An acidic protein surface with a greasy patch poses two problems for a binder. Its carboxylates need polar partners to replace the water they give up, while its hydrocarbon side chains need a closely fitting cover. Such a site, largely helical with a stretch of strand beside it, lay on a type II toxin-antitoxin system RelE/ParE family toxin from Endozoicomonas. The binder was a nanobody.

Target sequence: MIEWSSAALEQLEAHCEFIDNHVEGIASEDVVVEIVDTIASLERFPKMGRRIKNNIYKLTAVSSRYIIHYTIGNTVRIEGIYHYRQNRDRP

Starting nanobody: QVQLVESGGGLVQAGGSLRLSCAASGSINDRYILGWYRQAPGKQREVVATSFRSDLPLYADSVKGRFTISRDNDKNTVDLQMNNLKPEDTADYYCRASQRSGGGPSKNYWGQGTQVTVSS

The two are predicted to dock like this:
Amino acid sequence: MIEWSSAALEQLEAHCEFIDNHVEGIASEDVVVEIVDTIASLERFPKMGRRIKNNIYKLTAVSSRYIIHYTIGNTVRIEGIYHYRQNRDRP
Amino acid sequence: QVQLVESGGGLVQAGGSLRLSCAASGSINDRYILGWYRQAPGKQREVVATSFRSDLPLYADSVKGRFTISRDNDKNTVDLQMNNLKPEDTADYYCRASQRSGGGPSKNYWGQGTQVTVSS
């Protein structure tokens, strides 16, 4: 099962707003579909992303280059959605 | 320009249900991202559910499986069906519409809010 934190959902909405305001030729809902489809793979393969710290993993939506941070516990929980230029906290 | 008006809030016992409705003064279509937010006393406003288009709803984990967002573009409404309510759901609930501009600034519209109180 996949769960979304409120923070991650708010970040997704903010990314849609940015795309709609600044990025011609891309519909923000197509980006959302790609991100959701990418996340759906985590139900079968929760460790397919790269572990970055403790139980925190990241996975990239390949076409849009959004980075998905998630944790693995009883369920997979989406903790954040970042554009690749925003991910500055790498060790 | 769009005005949003929420209704349907009130006092309900834990385990009960409420249906919130958000009526828009202008035409709403799939070019709008529609959402419900809530703010409990002393906390920041948080997203509860977002409809990125009619067939693409997403829910915060705290409400998934209990709440359902639905939109009716013919009636210009977006509703939030809230089932199995918990005291933690007590908050002011706000409707938001974000109009896609197709290359310029998107326009964000907020309702005035409706109070939901869930007693134990």
């Amino acid at each position: 099962m996949i769960e979304w934190s409120s923070a991650a959902l708010e970040q997704l909405e903010a990314h849609c707003e940015f795309i709609d305001n600044h990025v011609e030729g891309i519909a923000s809902e197509d980006v959302v579909v790609e991100i959701v489809d990418t996340i759906a793979s985590l139900e079968r393969f929760p460790k397919m992303g790269r572990r970055i710290k403790n139980n925190i993993y990241k996975l990239t939506a390949v076409s849009s280059r959004y980075i998905i941070h998630y944790t693995i516990g009883n369920t997979v929980r989406i903790e954040g959605i970042y554009h690749y230029r925003q991910n500055r906290d790498r060790p | 320009q769009v005005q949003l008006v929420e209704s349907g809030g009130g006092l309900v016992q834990a385990g009960g249900s409420l249906r919130l409705s958000c009526a828009a003064s202008g035409s709403i279509n799939d070019r709008y991202i529609l959402g419900w937010y809530r703010q409990a006393p002393g906390k920041q406003r948080e997203v509860v559910a977002t409809s990125f288009r009619s067939d693409l709803p997403l829910y915060a984990d705290s409400v998934k499986g209990r709440f359902t967002i639905s939109r009716d573009n013919d009636k210009n409404t977006v509703d939030l069906q809230m089932n199995n309510l918990k005291p933690e759901d007590t908050a002011d609930y706000y409707c938001r519409a974000s109009q896609r501009s197709g290359g310029g600034p998107s326009k964000n519209y907020w309702g005035q809010g409706t109070q939901v109180t869930v007693s134990s």

All structures and binding outcomes here were computed, and none was measured. Residues are numbered sequentially along each chain, not by an antibody scheme. Every swap was made in the nanobody and judged against the working design, the best one so far.

## Round 1: Positions 53 and 98

Swapping arginine 53 to lysine and serine 98 to glutamine raised computed binding. In CDR2, Arg53 had rested against target Glu29, and lysine added a salt bridge to that contact. In CDR3, the longer Gln98 lay against target Glu17, which serine had only grazed. Either could have helped, despite the loss of two framework hydrogen bonds to target Ser6. Both swaps were kept.

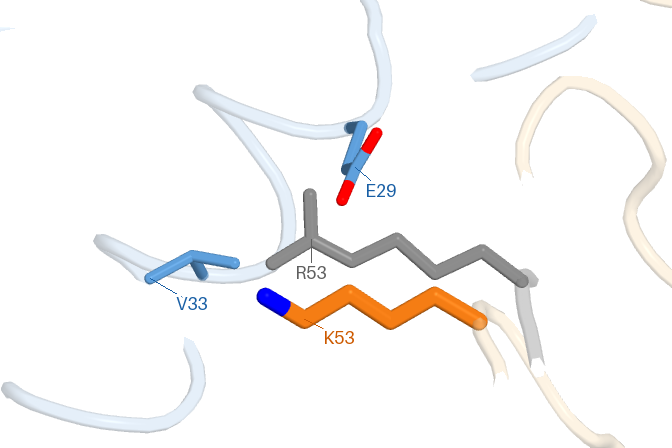
Arginine 53 to lysine near target Glu29 and Val33, with the old side chain gray, the new one orange and target residues blue. In every panel, a dashed line is a polar contact in that particular model; the text follows the consensus of the predictions, so the two can differ.

## Round 2: Neighbors in CDR2

With phenylalanine 52 to isoleucine and lysine 53 to arginine, computed binding fell sharply, and no reliable pose emerged. Phe52 had covered target Leu9, Leu12, Glu13, Cys16 and Val32. Since the starting design had accommodated Arg53, suspicion fell on replacing a broad ring with a smaller, branched side chain, although that swap was not tested alone.

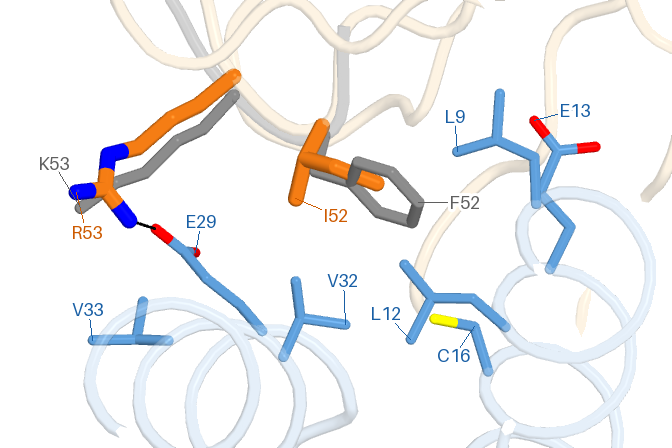
Phenylalanine 52 to isoleucine and lysine 53 to arginine, with target Leu9, Leu12, Cys16, Glu29 and Val32.

## Round 3: Position 56

Leucine 56 to tyrosine sent computed binding far down. This CDR2 leucine had lightly brushed target Val32, Val33 and Val36, whereas tyrosine settled against Val33. A rigid ring with a polar tip may have suited these valines poorly, but the contacts did not account for so large a loss.

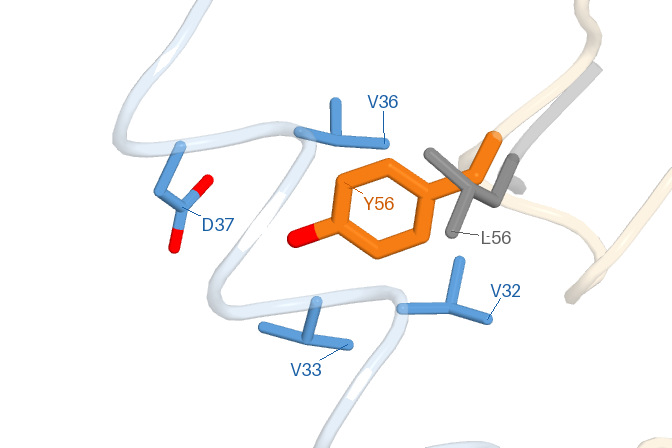
Leucine 56 to tyrosine, with target Val32, Val33, Val36 and Asp37.

## Round 4: Position 98

Computed binding went down with glutamine 98 to alanine. Glutamine had lain against target Glu17, which the methyl group of alanine could scarcely reach. Side-chain length therefore seemed useful here, and Gln98 stayed.

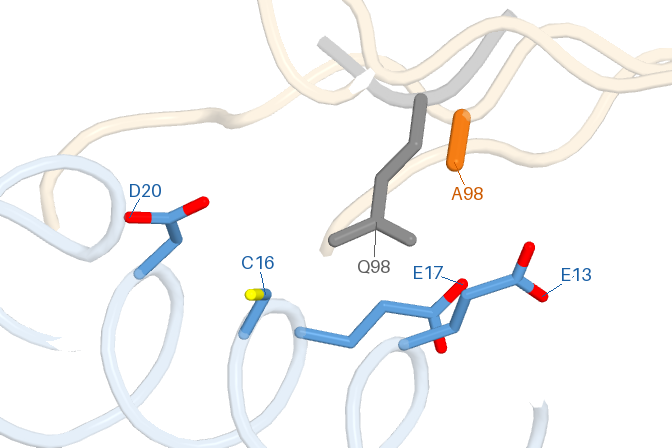
Glutamine 98 to alanine, with target Glu13, Cys16, Glu17 and Asp20.

## Round 5: Position 106

Serine 106 to arginine, in CDR3, lowered computed binding. The serine hydroxyl had hydrogen-bonded to target Glu17 and Asn21. Arginine kept a backbone bond to Asn21 but exchanged the side-chain bonds for packing and a salt bridge with target Asp20. An exposed ion pair competes with water, and this one may not have repaid the cost of restraining a long side chain.

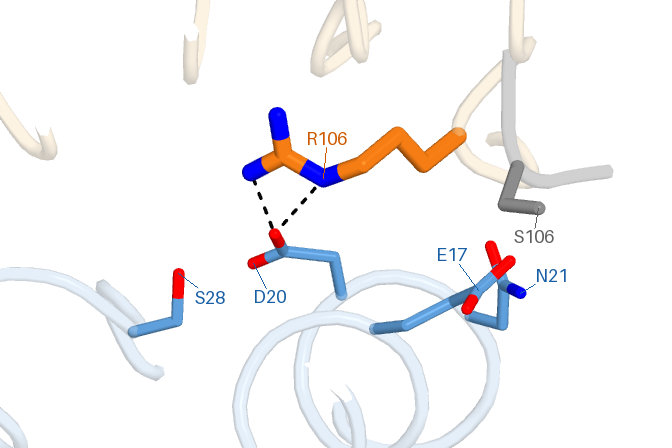
Serine 106 to arginine, with target Glu17, Asp20, Asn21 and Ser28.

## Round 6: Positions 50 and 58

Threonine 50 to valine together with leucine 58 to methionine drove computed binding steeply down, leaving no trustworthy pose. Both positions lay in CDR2. Valine lacked the hydroxyl through which Thr50 had bonded to target Glu13, and methionine replaced the branched leucine that had fitted against target Trp4 and Leu9. Either change could have been responsible.

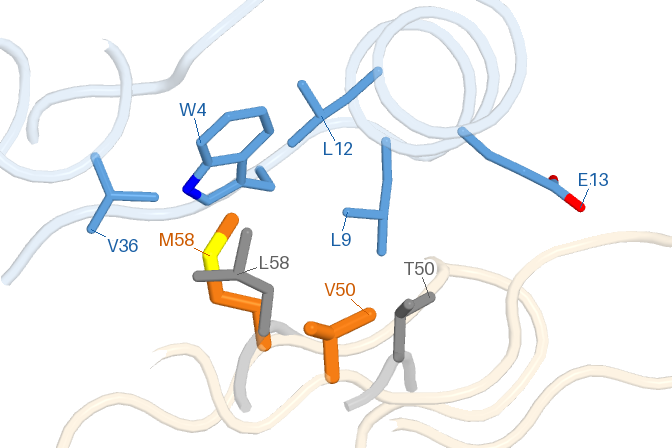
Threonine 50 to valine and leucine 58 to methionine, with target Trp4, Leu9, Leu12, Glu13 and Val36.

## Round 7: Position 59

Computed binding went up with tyrosine 59 to glutamate. Both residues, at the end of CDR2, made only glancing contact with target Trp4 and Leu9, so the contacts offered no explanation. Glu59 joined the working design.

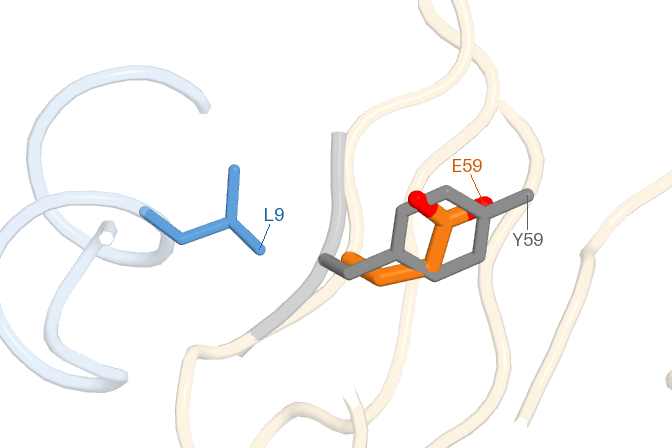
Tyrosine 59 to glutamate, with target Leu9.

## Round 8: Positions 50 and 103

Threonine 50 to asparagine, paired with glycine 103 to isoleucine, brought a large fall in computed binding. Asn50 still bonded to target Glu13 but lacked threonine's packing on target Leu9. In CDR3, Gly103 had skimmed target Asp20, while isoleucine found no lasting partner. Lost packing or a stiffer loop could each have contributed.

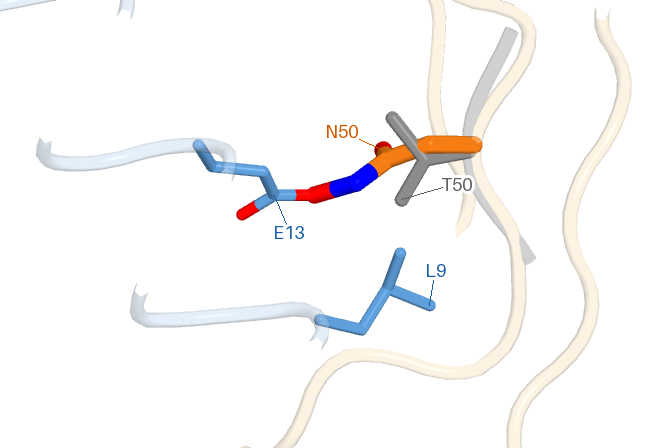
Threonine 50 to asparagine, with target Leu9 and Glu13.

## Round 9: Positions 59 and 106

Glutamate 59 to tyrosine and serine 106 to valine together lifted computed binding. Position 59 remained on the fringe of target Trp4 and Leu9. Valine gave up serine's side-chain hydrogen bonds but nestled against target Glu17, Asp20 and Asn21, keeping the backbone bond to Asn21. Even polar residues offer carbon surface for packing, which made valine a plausible, though unisolated, source of the gain. Both swaps were carried forward, restoring Tyr59.

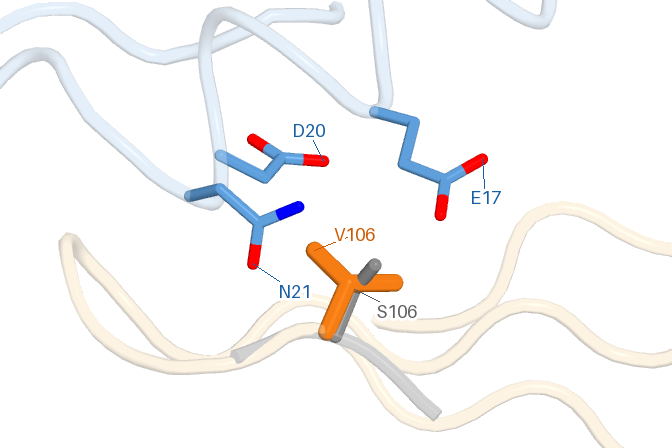
Serine 106 to valine, with target Glu17, Asp20 and Asn21.

## Round 10: Position 99

Glutamine 99 to valine increased computed binding. Neither residue held a steady contact from this CDR3 position. Elsewhere, the nanobody's Lys53 gained a salt bridge to target Asp20, a hydrogen bond to Ser28 and packing on Glu29, while its Leu56 slipped off target Val32. Valine may have acted indirectly by shaping the loop, and it was retained.

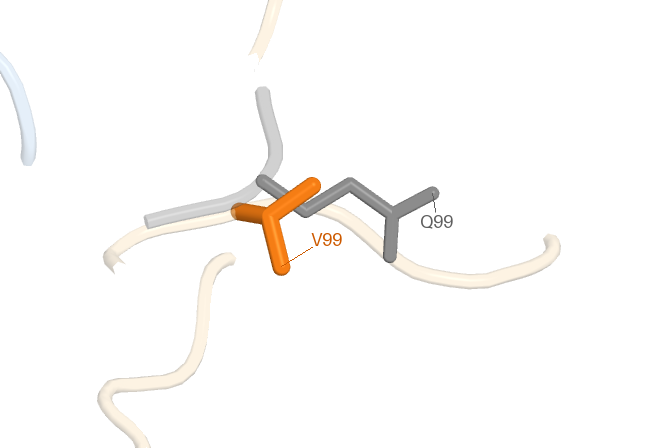
Glutamine 99 to valine, with no target residue near enough to be drawn.

## Round 11: Position 58

Computed binding dropped steeply with leucine 58 to tyrosine, and the complex could not be modelled with confidence. Leucine had fitted against target Trp4 and Leu9. That hydrophobic spot probably had little room for a larger ring bearing a hydroxyl.

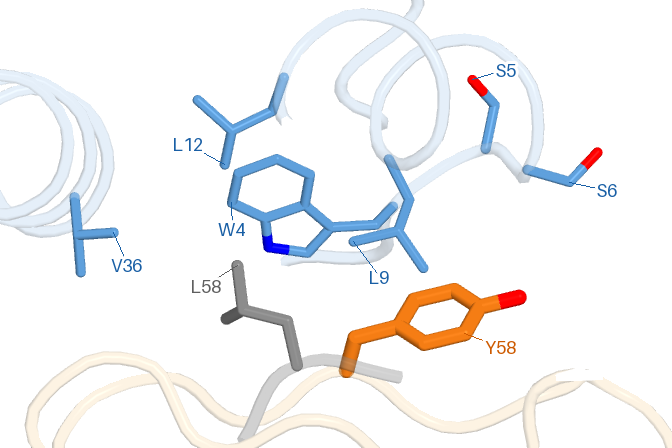
Leucine 58 to tyrosine, with target Trp4, Ser6, Leu9, Leu12 and Val36.

## Round 12: Positions 58 and 96

Leucine 58 to proline with arginine 96 to asparagine cut computed binding severely, and no dependable pose was found. Proline removed the side chain that had reached target Trp4 and Leu9, and could also have distorted the backbone. Asparagine removed the CDR3 charge that had paired with target Glu13. The two effects could not be separated.

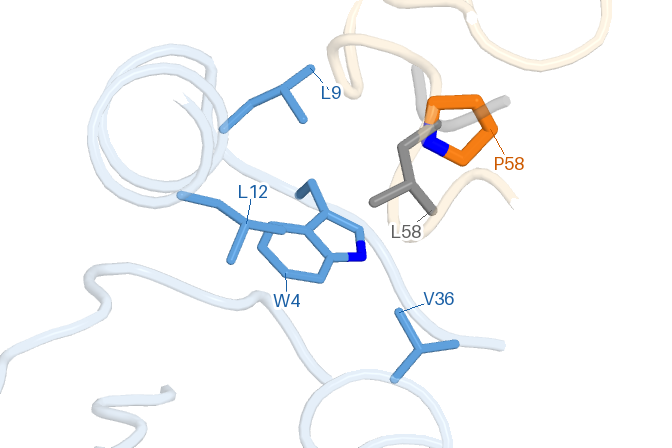
Leucine 58 to proline, laid onto the earlier design's pose, with target Trp4, Leu9, Leu12 and Val36.

## Round 13: Positions 31 and 52

After arginine 31 to tyrosine and phenylalanine 52 to tyrosine, computed binding was much lower. Position 31, in CDR1, had no stable contact either way. Tyr52 kept only target Val32 from the patch that phenylalanine had covered, and framework contacts with target Ser6 and Glu10 disappeared. The added hydroxyl may have dislodged the ring, though the CDR1 swap could have shared the blame.

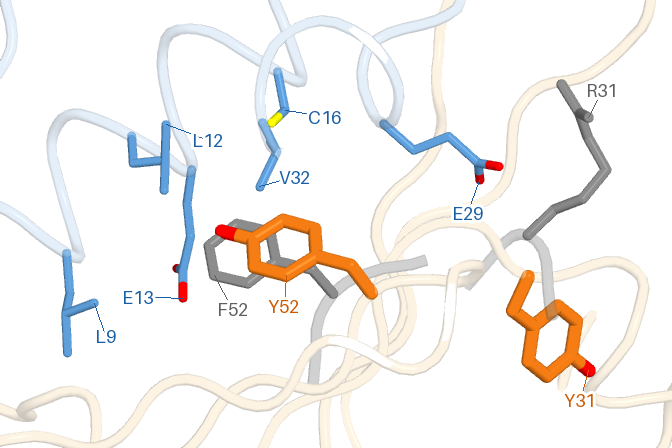
Phenylalanine 52 to tyrosine and arginine 31 to tyrosine, with target Leu9, Leu12, Cys16, Glu29 and Val32.

## Round 14: Position 52

Phenylalanine 52 to leucine took computed binding far down. Leucine touched target Val32 but abandoned Leu9, Leu12, Glu13 and Cys16, and the neighboring Lys53 lost its links to target Asp20 and Ser28. This single swap suggested that hydrophobicity alone was insufficient and that the patch needed the breadth of a phenyl ring.

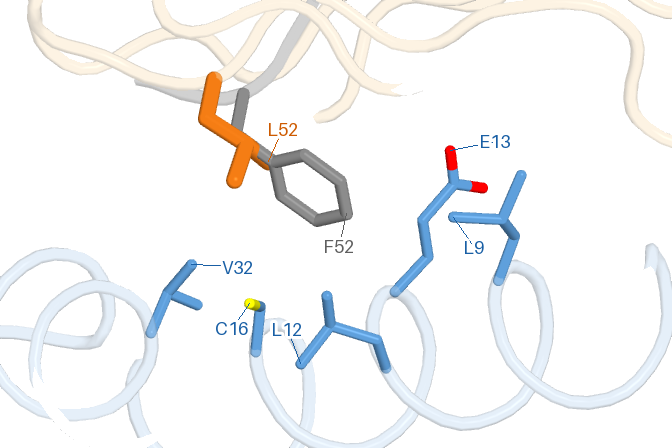
Phenylalanine 52 to leucine, with target Leu9, Leu12, Glu13, Cys16 and Val32.

## Round 15: Position 50

Made alone, threonine 50 to asparagine caused a large drop in computed binding and gave no credible pose. Threonine had combined a hydrogen bond to target Glu13 with packing on that residue and on Leu9. Its hydroxyl and methyl groups seemed suited to this polar and nonpolar boundary, where asparagine offered only an amide and valine, in round 6, only hydrocarbon.

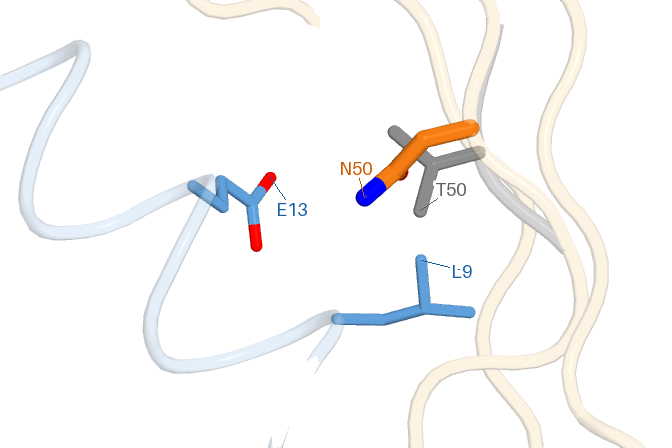
Threonine 50 to asparagine, with target Leu9 and Glu13.

## Round 16: Positions 31 and 106

Computed binding went down sharply with arginine 31 to lysine and valine 106 to serine. Lys31 formed a salt bridge to target Glu29, but Lys53 lost its own. Ser106 traded valine's packing for a side-chain bond to target Asn21. The nanobody's Arg100 gained an ion pair with target Asp20, while its Gln98 lost bonds to the target backbone at Glu13 and Glu17. The new polar contacts apparently did not compensate, and neither swap could be singled out.

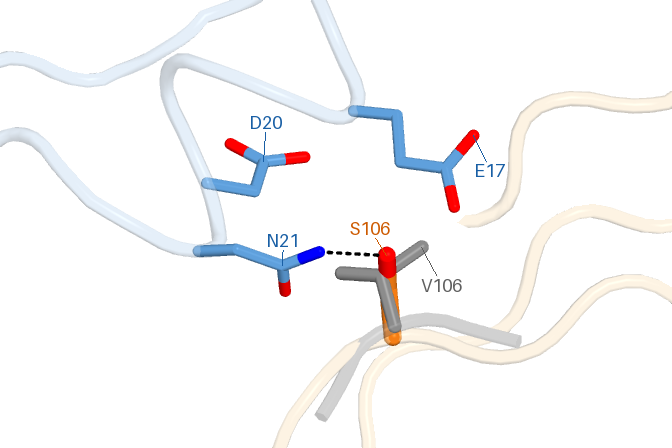
Valine 106 to serine, with target Glu17, Asp20 and Asn21.

## Round 17: Positions 100 and 105

Arginine 100 to glycine and proline 105 to alanine, both in CDR3, greatly reduced computed binding. Glycine lost arginine's hydrogen bond to the backbone of target Asp20. Ala105 gained a backbone bond to target Asn21, which proline had only brushed. Lys53 also lost its bridge to target Glu29, and Gln98 its bond to the backbone of target Glu17. Both swaps may have loosened the loop.

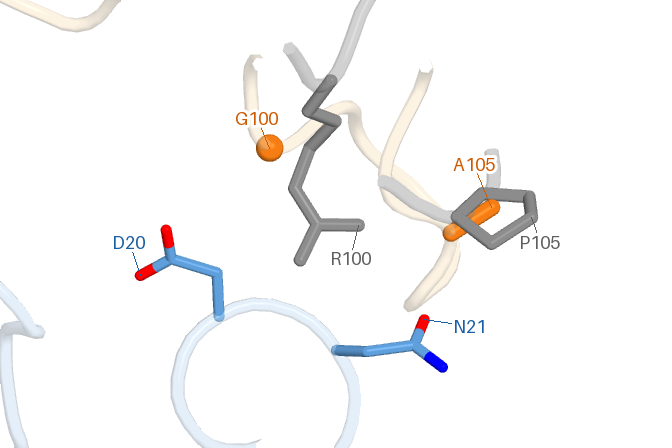
Arginine 100 to glycine and proline 105 to alanine, with target Asp20 and Asn21.

## Round 18: Position 59

Tyrosine 59 to arginine decreased computed binding. Both residues merely grazed target Trp4 and Leu9, yet three framework contacts vanished: Tyr37 with target Glu10, Val47 with target Ser6, and Lys64 with target Ile2. Given the gain with glutamate, positive charge may have been unfavorable here, perhaps through an effect on the nearby framework.

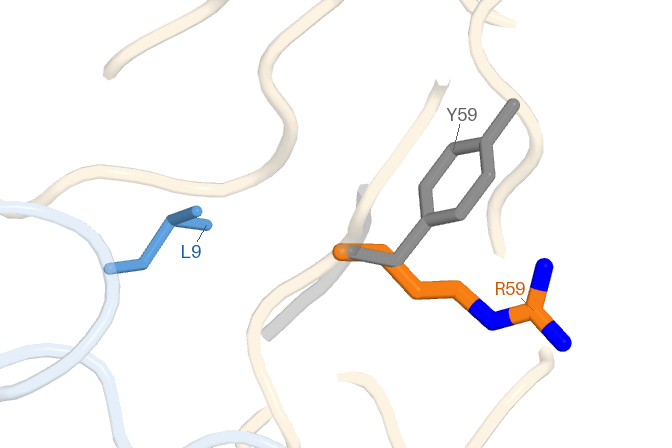
Tyrosine 59 to arginine, with target Leu9.

## Round 19: Position 32

With tyrosine 32 to proline, computed binding rose. Neither CDR1 residue touched the target consistently. The nanobody's Ser54 gained packing on target Glu29, while Lys53 lost its salt bridge there and Val106 lost packing on target Glu17 and Asn21. These shifts did not explain the gain, although proline might have steadied the loop. Pro32 was kept.

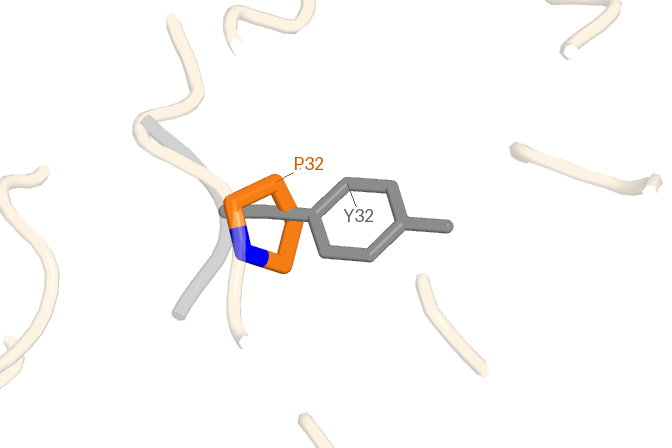
Tyrosine 32 to proline, with no target residue near enough to be drawn.

## The resulting design

The design from round 19 was the best overall, with a confidently modelled interface and computed binding far above the start. It carried Pro32, Lys53, Gln98, Val99 and Val106.

Final nanobody: QVQLVESGGGLVQAGGSLRLSCAASGSINDRPILGWYRQAPGKQREVVATSFKSDLPLYADSVKGRFTISRDNDKNTVDLQMNNLKPEDTADYYCRAQVRSGGGPVKNYWGQGTQVTVSS

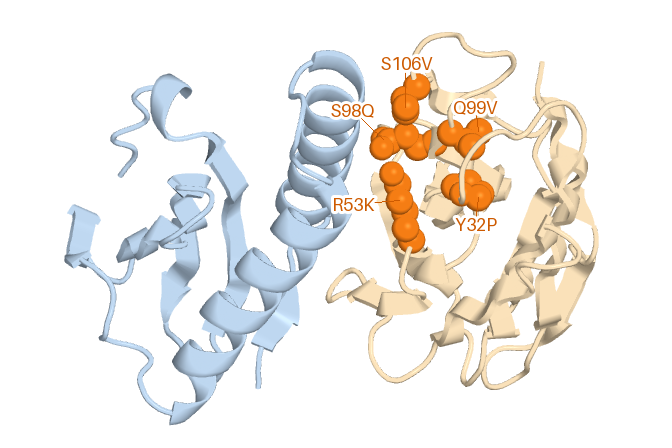
The whole final complex, with the target pale blue, the nanobody pale orange and side chains that differ from the start as orange spheres.

## What the predictions favored

The predictions favored a closely fitted CDR2 core: a phenyl ring at 52 over target Leu9, Leu12, Cys16 and Val32, leucine at 58 against target Trp4 and Leu9, and threonine at 50 between target Leu9 and Glu13. Leucine was also preferred to tyrosine at 56. The untouched framework supported this core, with Val47 bonding to target Ser6 and Glu10, and Asp61 to target Trp4 and Arg77.

Along the acidic rim, the best design paired Arg96 with target Glu13 and Lys53 with target Asp20. Its Gln98 reached target Glu17, its Arg100 bonded to the backbone of target Asp20, and its compact Val106 packed on that same residue. Of these, only Gln98 was supported by a swap made alone. Away from direct contact, proline at 32 and valine at 99 were favored, possibly for loop shape.

The changes to avoid were reshaping the side chains at 50, 52 or 58, loosening CDR3, and adding arginine at 59 or 106. Even on this acidic target, an extra positive charge or salt bridge did not guarantee stronger predicted binding.